Our target is a bacterial Smr domain-containing protein: MKSLDLHGISHESAKVLVVTFIDSNLDKLPIEIITGNSNYMKKIVLDIVNKYDLKASPKNYYNLGCLVINN

Our starting nanobody, numbered sequentially along its chain, is this: QVQLVESGGGLVQAGGSLRLSCAASGFTDNSYSVHWYRQAPGKEREWVAAIVWSNGYTHYADSVKGRFTISRDNAKNTVYLQMNSLKPEDTAVYYCNVITILYNGRPENYWGQGTQVTVSS

Backbone model:
């Protein structure tokens, strides 16, 4: 499963990187995006995922800092 | 080897226009984004605008929105920053930055050498 790690990435750059990652991997779902504990970073990712008509869910119950993106 | 070459900087009067170019070579696929940063003397580097290469999605800093336009030319592997209604506070060295996403998911940055833009009043 391909991943994008957003640790250390500014919010403005993250918006661009998330679009790059999703658009380049639409035929290779599921993919994951590592946001860490930032609610604002998660909002950036979720807003973009919604624009692509995709779904996001936490990777596991103890780590809410990683989102899995699927159809 | 990845290379980025900026051009198009210069001296212009306030209210004028310039077009910056960033020619990119050595990239093996189209899964990257191109960013412009700028840095004035004694200040921290500031993000300006970006474009996703594959689909042309753009994003701008609030300070330049409506005045600057980022675009691409696929045939020339070149990104442009059209800067209109220039102000003295736009004076800076402008850097082209390409960000790729490595197979392990880490972003990797490539930087050009920069091009000087000077806006006189």
């Amino acid at each position: 499963m391909k991943s994008l790690d957003l640790h250390g990435i500014s919010h403005e750059s993250a918006k661009v990187l998330v679009v790059t990652f999703i658009d380049s991997n639409l035929d290779k779902l599921p993919i994951e995006i590592i946001t860490g504990n930032s609610n604002y970073m998660k909002k950036i990712v979720l807003d973009i995922v919604n624009k692509y008509d995709l779904k996001a869910s936490p990777k596991n119950y103890y780590n809410l800092g990683c989102l899995v993106i699927n159809n | 080897q990845v290379q980025l070459v900026e051009s198009g900087g210069g001296l212009v009067q306030a209210g004028g226009s310039l077009r910056l170019s960033c020619a990119a070579s050595g990239f093996t696929d189209n899964s990257y984004s191109v960013h412009w940063y700028r840095q004035a003397p004694g200040k921290e580097r500031e993000w300006v605008a970006a474009i996703v290469w594959s689909n042309g999605y753009t994003h701008y800093a609030d300070s330049v929105k409506g005045r600057f336009t980022i675009s691409r030319d696929n045939a020339k592997n070149t990104v442009y920053l059209q800067m209109n209604s220039l102000k003295p506070e736009d004076t800076a060295v402008y850097y082209c930055n390409v960000i790729t996403i490595l197979y392990n998911g880490r972003p990797e940055n490539y930087w050009g050498q920069g091009t000087q833009v000077t806006v006189s009043s």

Every structure and binding outcome here comes from computation, and none has been measured.

We begin with Y32F+P107F. The binder's Tyr32, in CDR1, grazes target Thr20, while Pro107, in CDR3, rests against target Ile9 and Leu17. In simulations of the complex, this mutant is predicted to bind less favorably than the starting design, which remains our template, the best design so far. Phe32 still only grazes its neighbor, and Phe107 adds target Leu4, but binder His35 leaves target Ser13. Other contacts form too, so the structure offers no clear explanation.

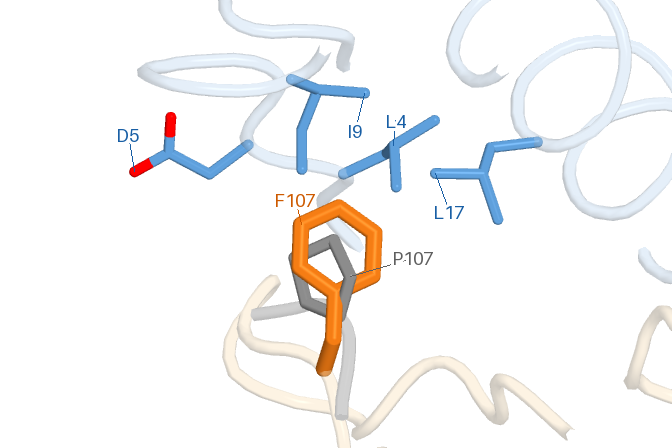
P107F beside target Leu4, Asp5, Ile9 and Leu17, with the old side chain gray, the new one orange and target residues blue. Only one of the repeated predictions is pictured each time, with dashes for its possible hydrogen bonds; the text counts only contacts that most of the models share.

L102R+Y103F changes two CDR3 residues that have no lasting contact with the target. For binding, the pair is predicted to be beneficial, and it joins the template. Neither Arg102 nor Phe103 finds a steady partner, so the contacts don't explain the gain, and we cannot say which change matters.

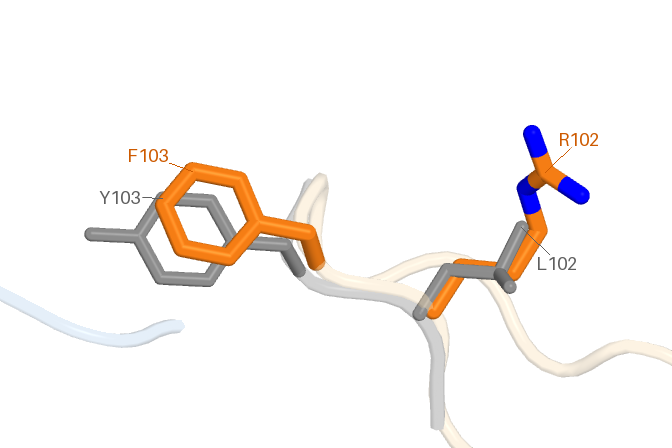
L102R+Y103F, with no target residue near enough to be drawn.

Now take S33D+I101L+N104L. Ser33, in CDR1, brushes target Val16, Leu17 and Thr20. In CDR3, Ile101 lies against target Leu4 and Phe21, and Asn104 skims target Ser3. The prediction is that this is probably a far worse binder. No reliable bound arrangement emerges. One possible cost is putting a charged aspartate beside the greasy face of a target helix.

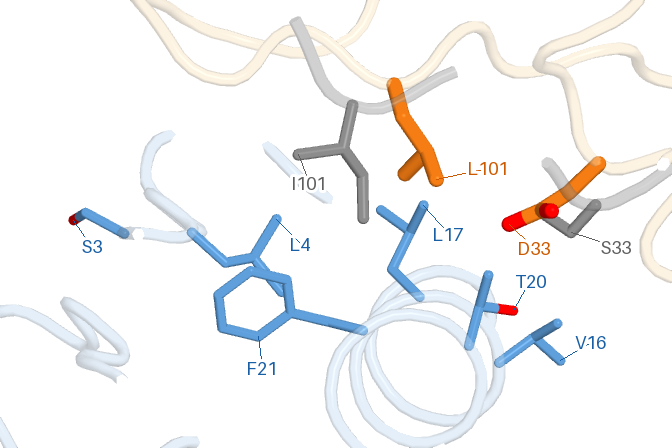
I101L and S33D among target Leu4, Val16, Leu17, Thr20 and Phe21.

Y32S+S33Y+H59Y replaces Tyr32 and Ser33, both in light contact with that helix, and CDR2's His59, which leans on target Lys15. With these in place, the modelled binder plausibly binds far worse. Ser32 has no steady partner, Tyr33 presses on target Leu17, Thr20 and Phe21, and Tyr59 hydrogen bonds to target Asp23. But the binder shifts, losing contacts with target Ser13, Val19 and Ser24. Perhaps the ring at binder position 33 fits only by displacing its neighbors.

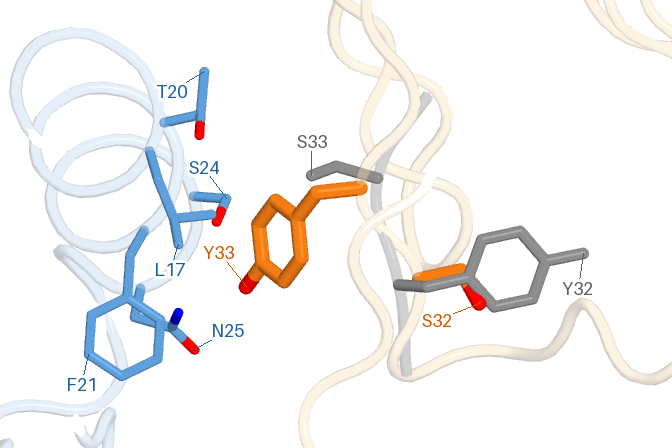
S33Y and Y32S near target Leu17, Thr20 and Phe21, with the old binder laid onto the new pose.

In N55T+R106P, we replace CDR2's Asn55, which hydrogen bonds to target Asp23, and CDR3's Arg106, which just reaches target Asp5. The mutant is computed to bind far less favorably than the template, and its placement is uncertain. Threonine may be too short to keep the hydrogen bond, and proline may constrain the backbone beside binder Gly105, which pairs with target Asp5.

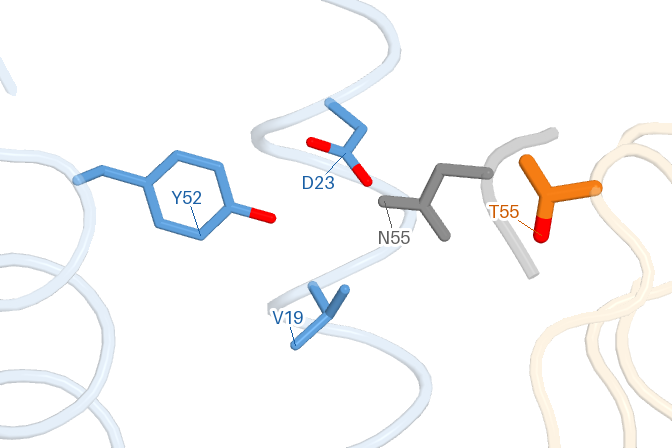
N55T with target Val19, Asp23 and Tyr52.

Next is S54R+I101Y. Ser54, in CDR2, hydrogen bonds to target Asp23, and binder Ile101 sits on target Leu4 and Phe21. The computed effect on binding is very harmful. Arg54 makes a salt bridge to Asp23, and Tyr101 spreads onto target Leu17 and Thr20. However, binder Ser31 and Gly105 lose their hydrogen bonds to target Ser24 and Asp5. Accommodating the larger side chains may cost more than their new contacts return.

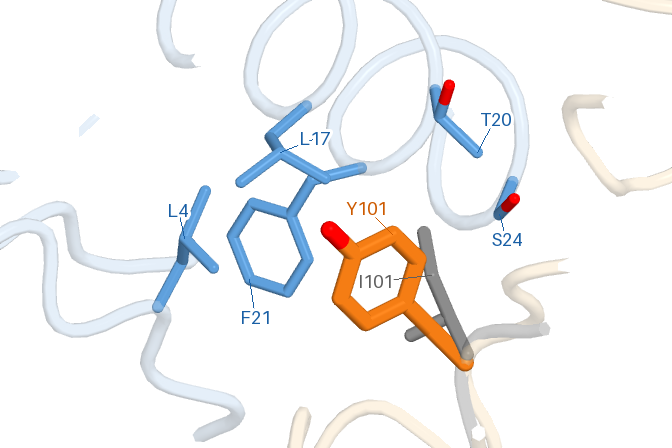
I101Y among target Leu4, Leu17, Thr20 and Phe21, with the old binder superimposed on the new pose.

Y32H+S33W+I101F again changes the two CDR1 residues that brush target Thr20, along with the isoleucine on target Leu4 and Phe21. By prediction, we probably have a much weaker binder. There is no trustworthy complex to inspect, though tryptophan and phenylalanine could be crowding the same stretch of helix.

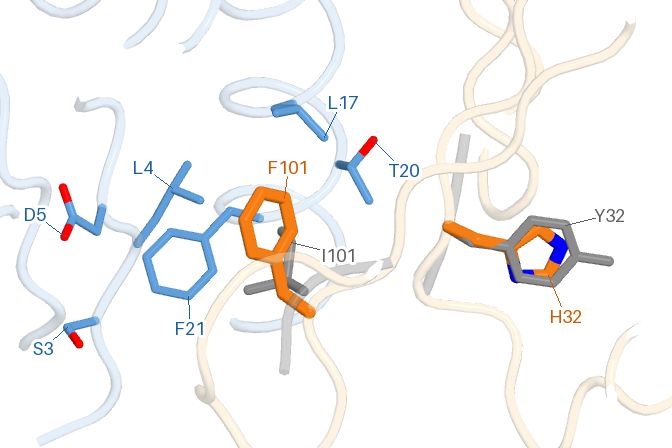
I101F and Y32H near target Leu4, Thr20 and Phe21, with the mutant laid onto the template's pose.

Consider N55T+G105T. Binder Asn55 hydrogen bonds to target Asp23, and Gly105 bonds backbone to backbone with Asp5 on a target strand. With both threonines in place, the modelled nanobody plausibly binds worse. Both bonds disappear, and the binder moves, gaining contacts at target Ile9, Ser13 and Val16 while its Val52 leaves target Val19 and Thr20. The lost bonds may have been holding this orientation.

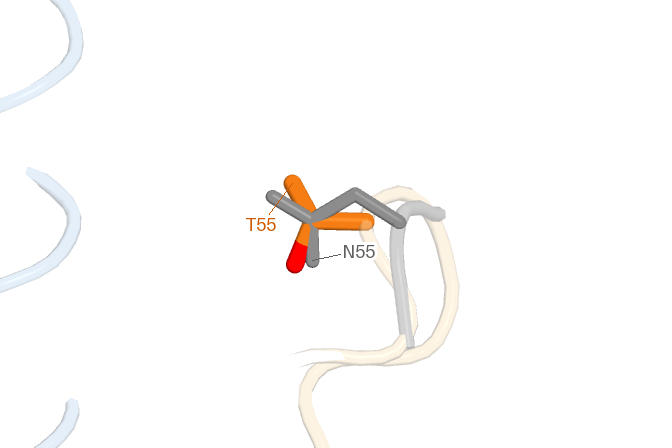
N55T, with the old binder laid onto the new pose and no target residue close enough to draw.

H35M+A50I changes CDR1's His35, which touches target Ser13 and Val16, and CDR2's Ala50, which also meets Val16. The mutant is predicted to bind much less favorably than the template. No dependable pose is found. A branched isoleucine may need more room than alanine leaves, but we cannot separate that from losing the histidine.

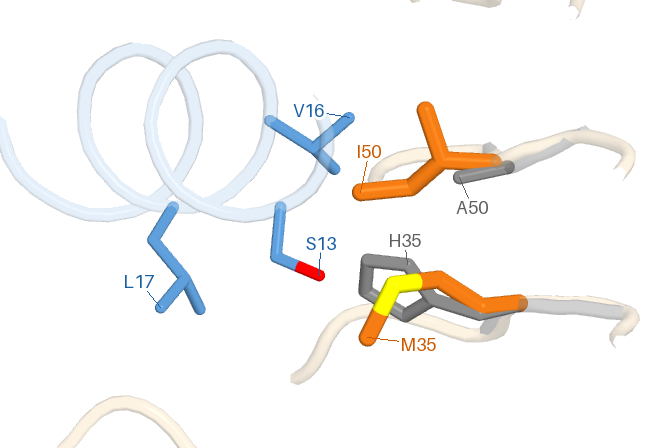
A50I and H35M by target Ser13, Val16 and Leu17, with the mutant laid onto the template's pose.

In Y57F+P107F, the outgoing residues are CDR2's Tyr57, against target Val19, and CDR3's Pro107, against target Ile9 and Leu17. For binding, this is predicted to be strongly harmful. Phe57 adds target Val16, Phe107 trades Ile9 for target Leu4, and binder Asn55 lets go of target Asp23. Both mutants carrying Phe107 have fallen behind, which suggests the ring is unwelcome, although neither tests it alone.

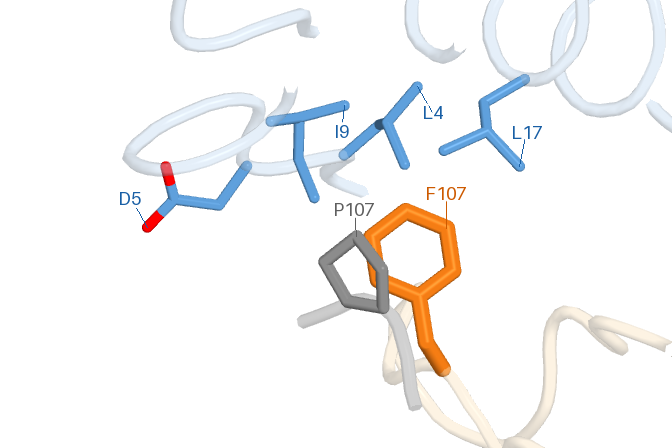
P107F with target Leu4, Asp5, Ile9 and Leu17.

Y57R+P107N puts polar side chains at those same positions, replacing the nonpolar contacts with target Val19, Ile9 and Leu17. This is probably neutral for predicted binding, so we keep the template. Arg57 forms a salt bridge with target Asp23, and Asn107 hydrogen bonds to the backbone of target Asp5. The binder shifts, and its Ser31 and Val52 lose contacts while others form. The gains and losses appear to cancel.

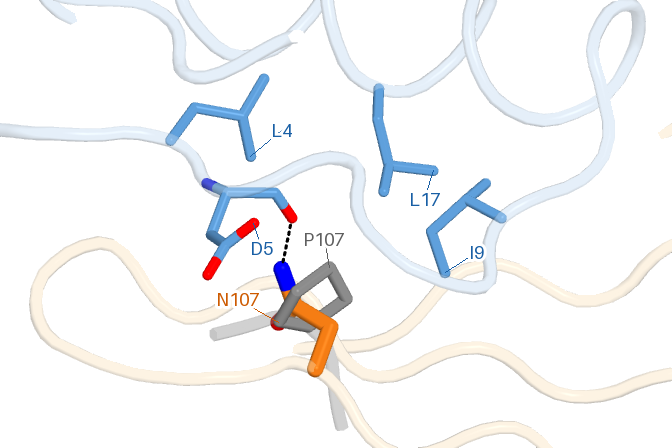
P107N beside target Leu4, Asp5, Ile9 and Leu17.

Now S33V+Y57F. Binder Ser33 lightly meets target Val16, Leu17 and Thr20, and Tyr57 covers target Val19. With this pair in place, the nanobody is expected to bind far worse. It cannot be placed with confidence. Each change removes a hydroxyl, and valine adds branching where a small side chain may fit best.

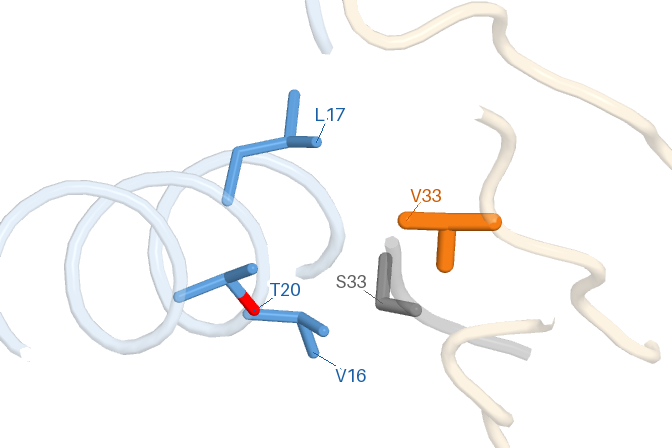
S33V facing target Val16, Leu17 and Thr20.

Y57L+I99V shortens both Tyr57, on target Val19, and CDR3's Ile99, on target Leu17. From the simulations, it is expected to bind far less favorably than the template. Without a credible pose we can only guess that the smaller residues leave the helix's hydrophobic face poorly covered.

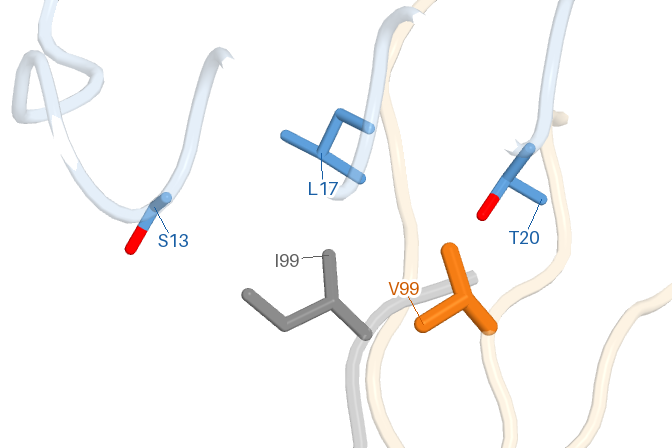
I99V near target Ser13, Leu17 and Thr20.

Then we have V52I+S54I+N104F. CDR2's Val52 nestles among target Val16, Val19 and Thr20, Ser54 bonds to target Asp23, and Asn104 grazes target Ser3. The predicted effect on binding is severely harmful, and no convincing complex appears. Isoleucine cannot supply serine's side-chain hydrogen bond, and extra bulk at binder position 52 may disturb a close fit.

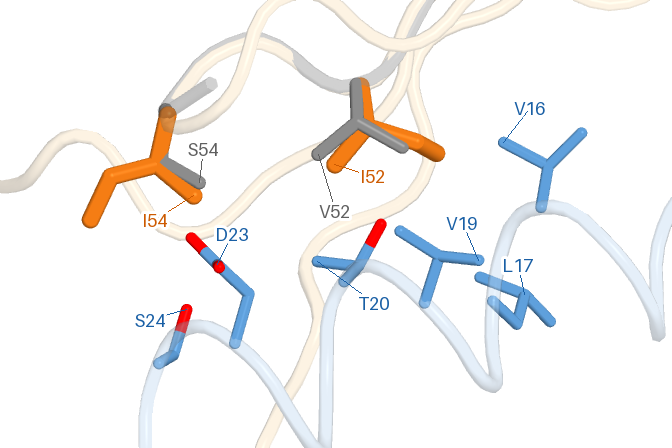
V52I and S54I near target Val16, Val19, Thr20 and Asp23, with the mutant laid onto the template's pose.

S31N+P107A changes CDR1's Ser31, hydrogen bonded to target Ser24, and the proline lying on target Ile9 and Leu17. The prediction says this is probably a worse binder. Asn31 touches Ser24 without the hydrogen bond, and Ala107 hardly reaches the proline's partners. Either loss could account for the decline.

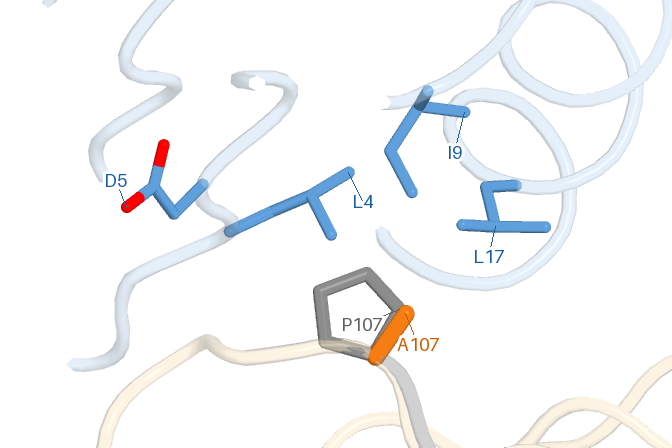
P107A with target Leu4, Asp5, Ile9 and Leu17.

S31N+S54R replaces the binder serines that hydrogen bond to target Ser24 and Asp23, respectively. With both in place, the modelled binder plausibly binds better, and this becomes our template. Asn31 rests against Ser24, while Arg54 lies along both target residues and forms a salt bridge with Asp23. That charge pairing is a likely contributor. Notice that each change appeared earlier in a losing mutant, so their companions there, P107A and I101Y, may have been the trouble.

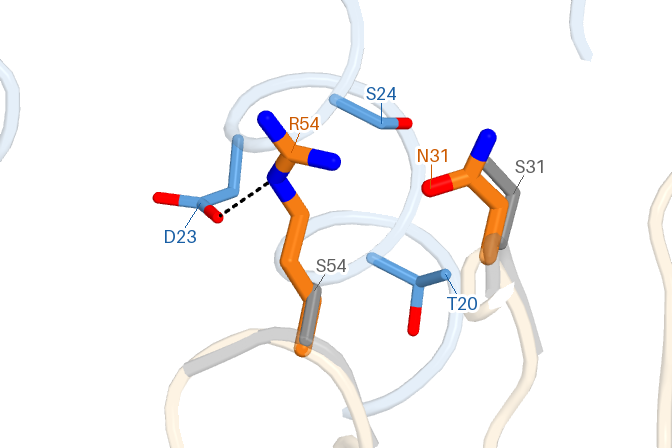
S54R and S31N beside target Thr20, Asp23 and Ser24.

I101F+P107N takes us back to CDR3, where Ile101 contacts target Leu4 and Phe21, and Pro107 contacts target Ile9 and Leu17. This mutant is computed to bind far less favorably than the new template. Its position on the target is unresolved. Perhaps the loop, given a larger ring and deprived of its rigid proline, cannot settle without help elsewhere.

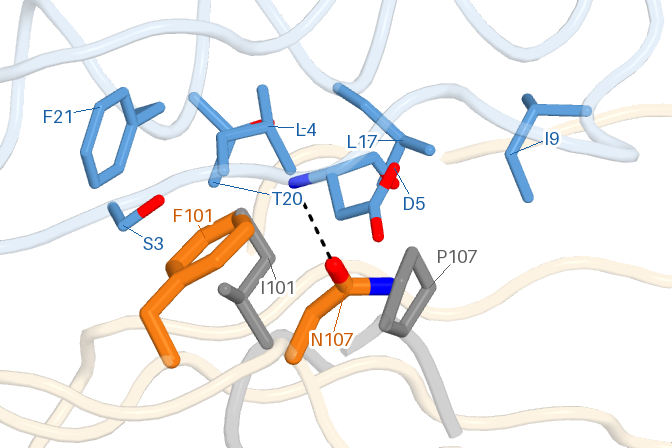
I101F and P107N among target Leu4, Asp5, Ile9, Leu17 and Phe21.

Y57K+I101F+P107N makes the same two CDR3 changes and also replaces Tyr57, which rests on target Val19. For binding, the combination is predicted to be beneficial, and all three changes are kept. Lys57 forms a salt bridge with target Asp23. Phe101 contacts target Leu4, Thr20, Phe21 and Ser24, and Asn107 hydrogen bonds to the backbone of target Ser3 and Asp5. The binder shifts: its His35 leaves the helix and Trp47 leaves target Glu12, while its Asn31 and Ser33 gain hydrogen bonds. Only Y57K separates this mutant from the previous one, so lysine makes the difference in this background, possibly by anchoring an orientation that suits the altered loop.

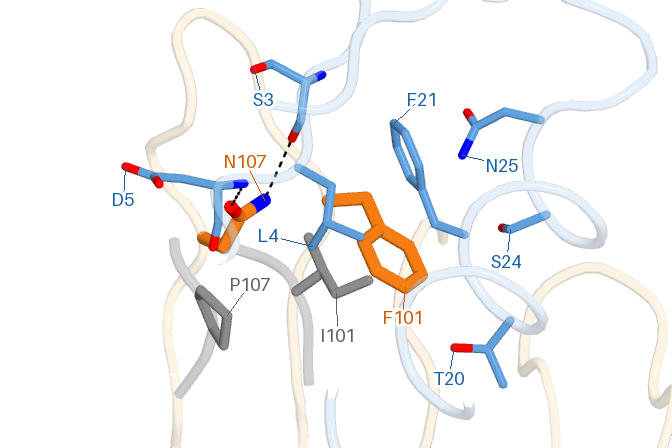
I101F and P107N with target Ser3, Leu4, Asp5, Thr20, Phe21 and Ser24.

That gives us the best design overall, S31N+S54R+Y57K+I101F+L102R+Y103F+P107N. It is predicted to bind far better than the starting nanobody, with a confidently modelled interface.

Here is its sequence: QVQLVESGGGLVQAGGSLRLSCAASGFTDNNYSVHWYRQAPGKEREWVAAIVWRNGKTHYADSVKGRFTISRDNAKNTVYLQMNSLKPEDTAVYYCNVITFRFNGRNENYWGQGTQVTVSS

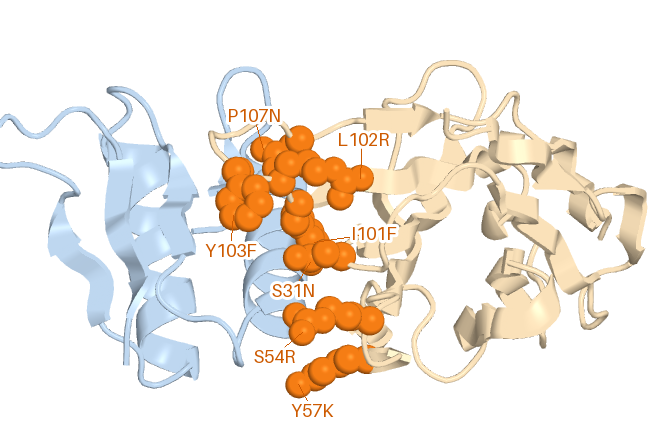
The final complex, with the target pale blue, the binder pale orange and side chains that differ from the start as orange spheres.

So what does this target want? The predictions favor positive charge in CDR2, with Lys57 pairing with target Asp23 and Arg54, in the final pose, with target Asp27. Binder Asn55 and His59 add hydrogen bonds to that same Asp23. In CDR1 the predictions favor compact polar residues: Asn31 for target Ser24 and Asn25, and Ser33 for target Thr20.

They also favor hydrophobic cover from binder Trp47, Val52, Ile99 and Phe101 over target Leu4, Val16, Leu17, Thr20 and Phe21. Along the target strand, CDR3 supplies hydrogen bonds to Ser3 through the backbones of its Arg102 and Gly105, and to Ser3 and Asp5 through its Asn107. Binder Phe103 covers target Met1 and Lys2.

The predictions discourage larger residues at binder position 33, threonine at 55, phenylalanine at 107, and a purely nonpolar side chain at 57, though all were tried alongside other changes. Above all, they favor certain changes together: Phe101 and Asn107 as a pair are predicted to damage binding badly with tyrosine at 57, and to belong to a better binder with lysine there.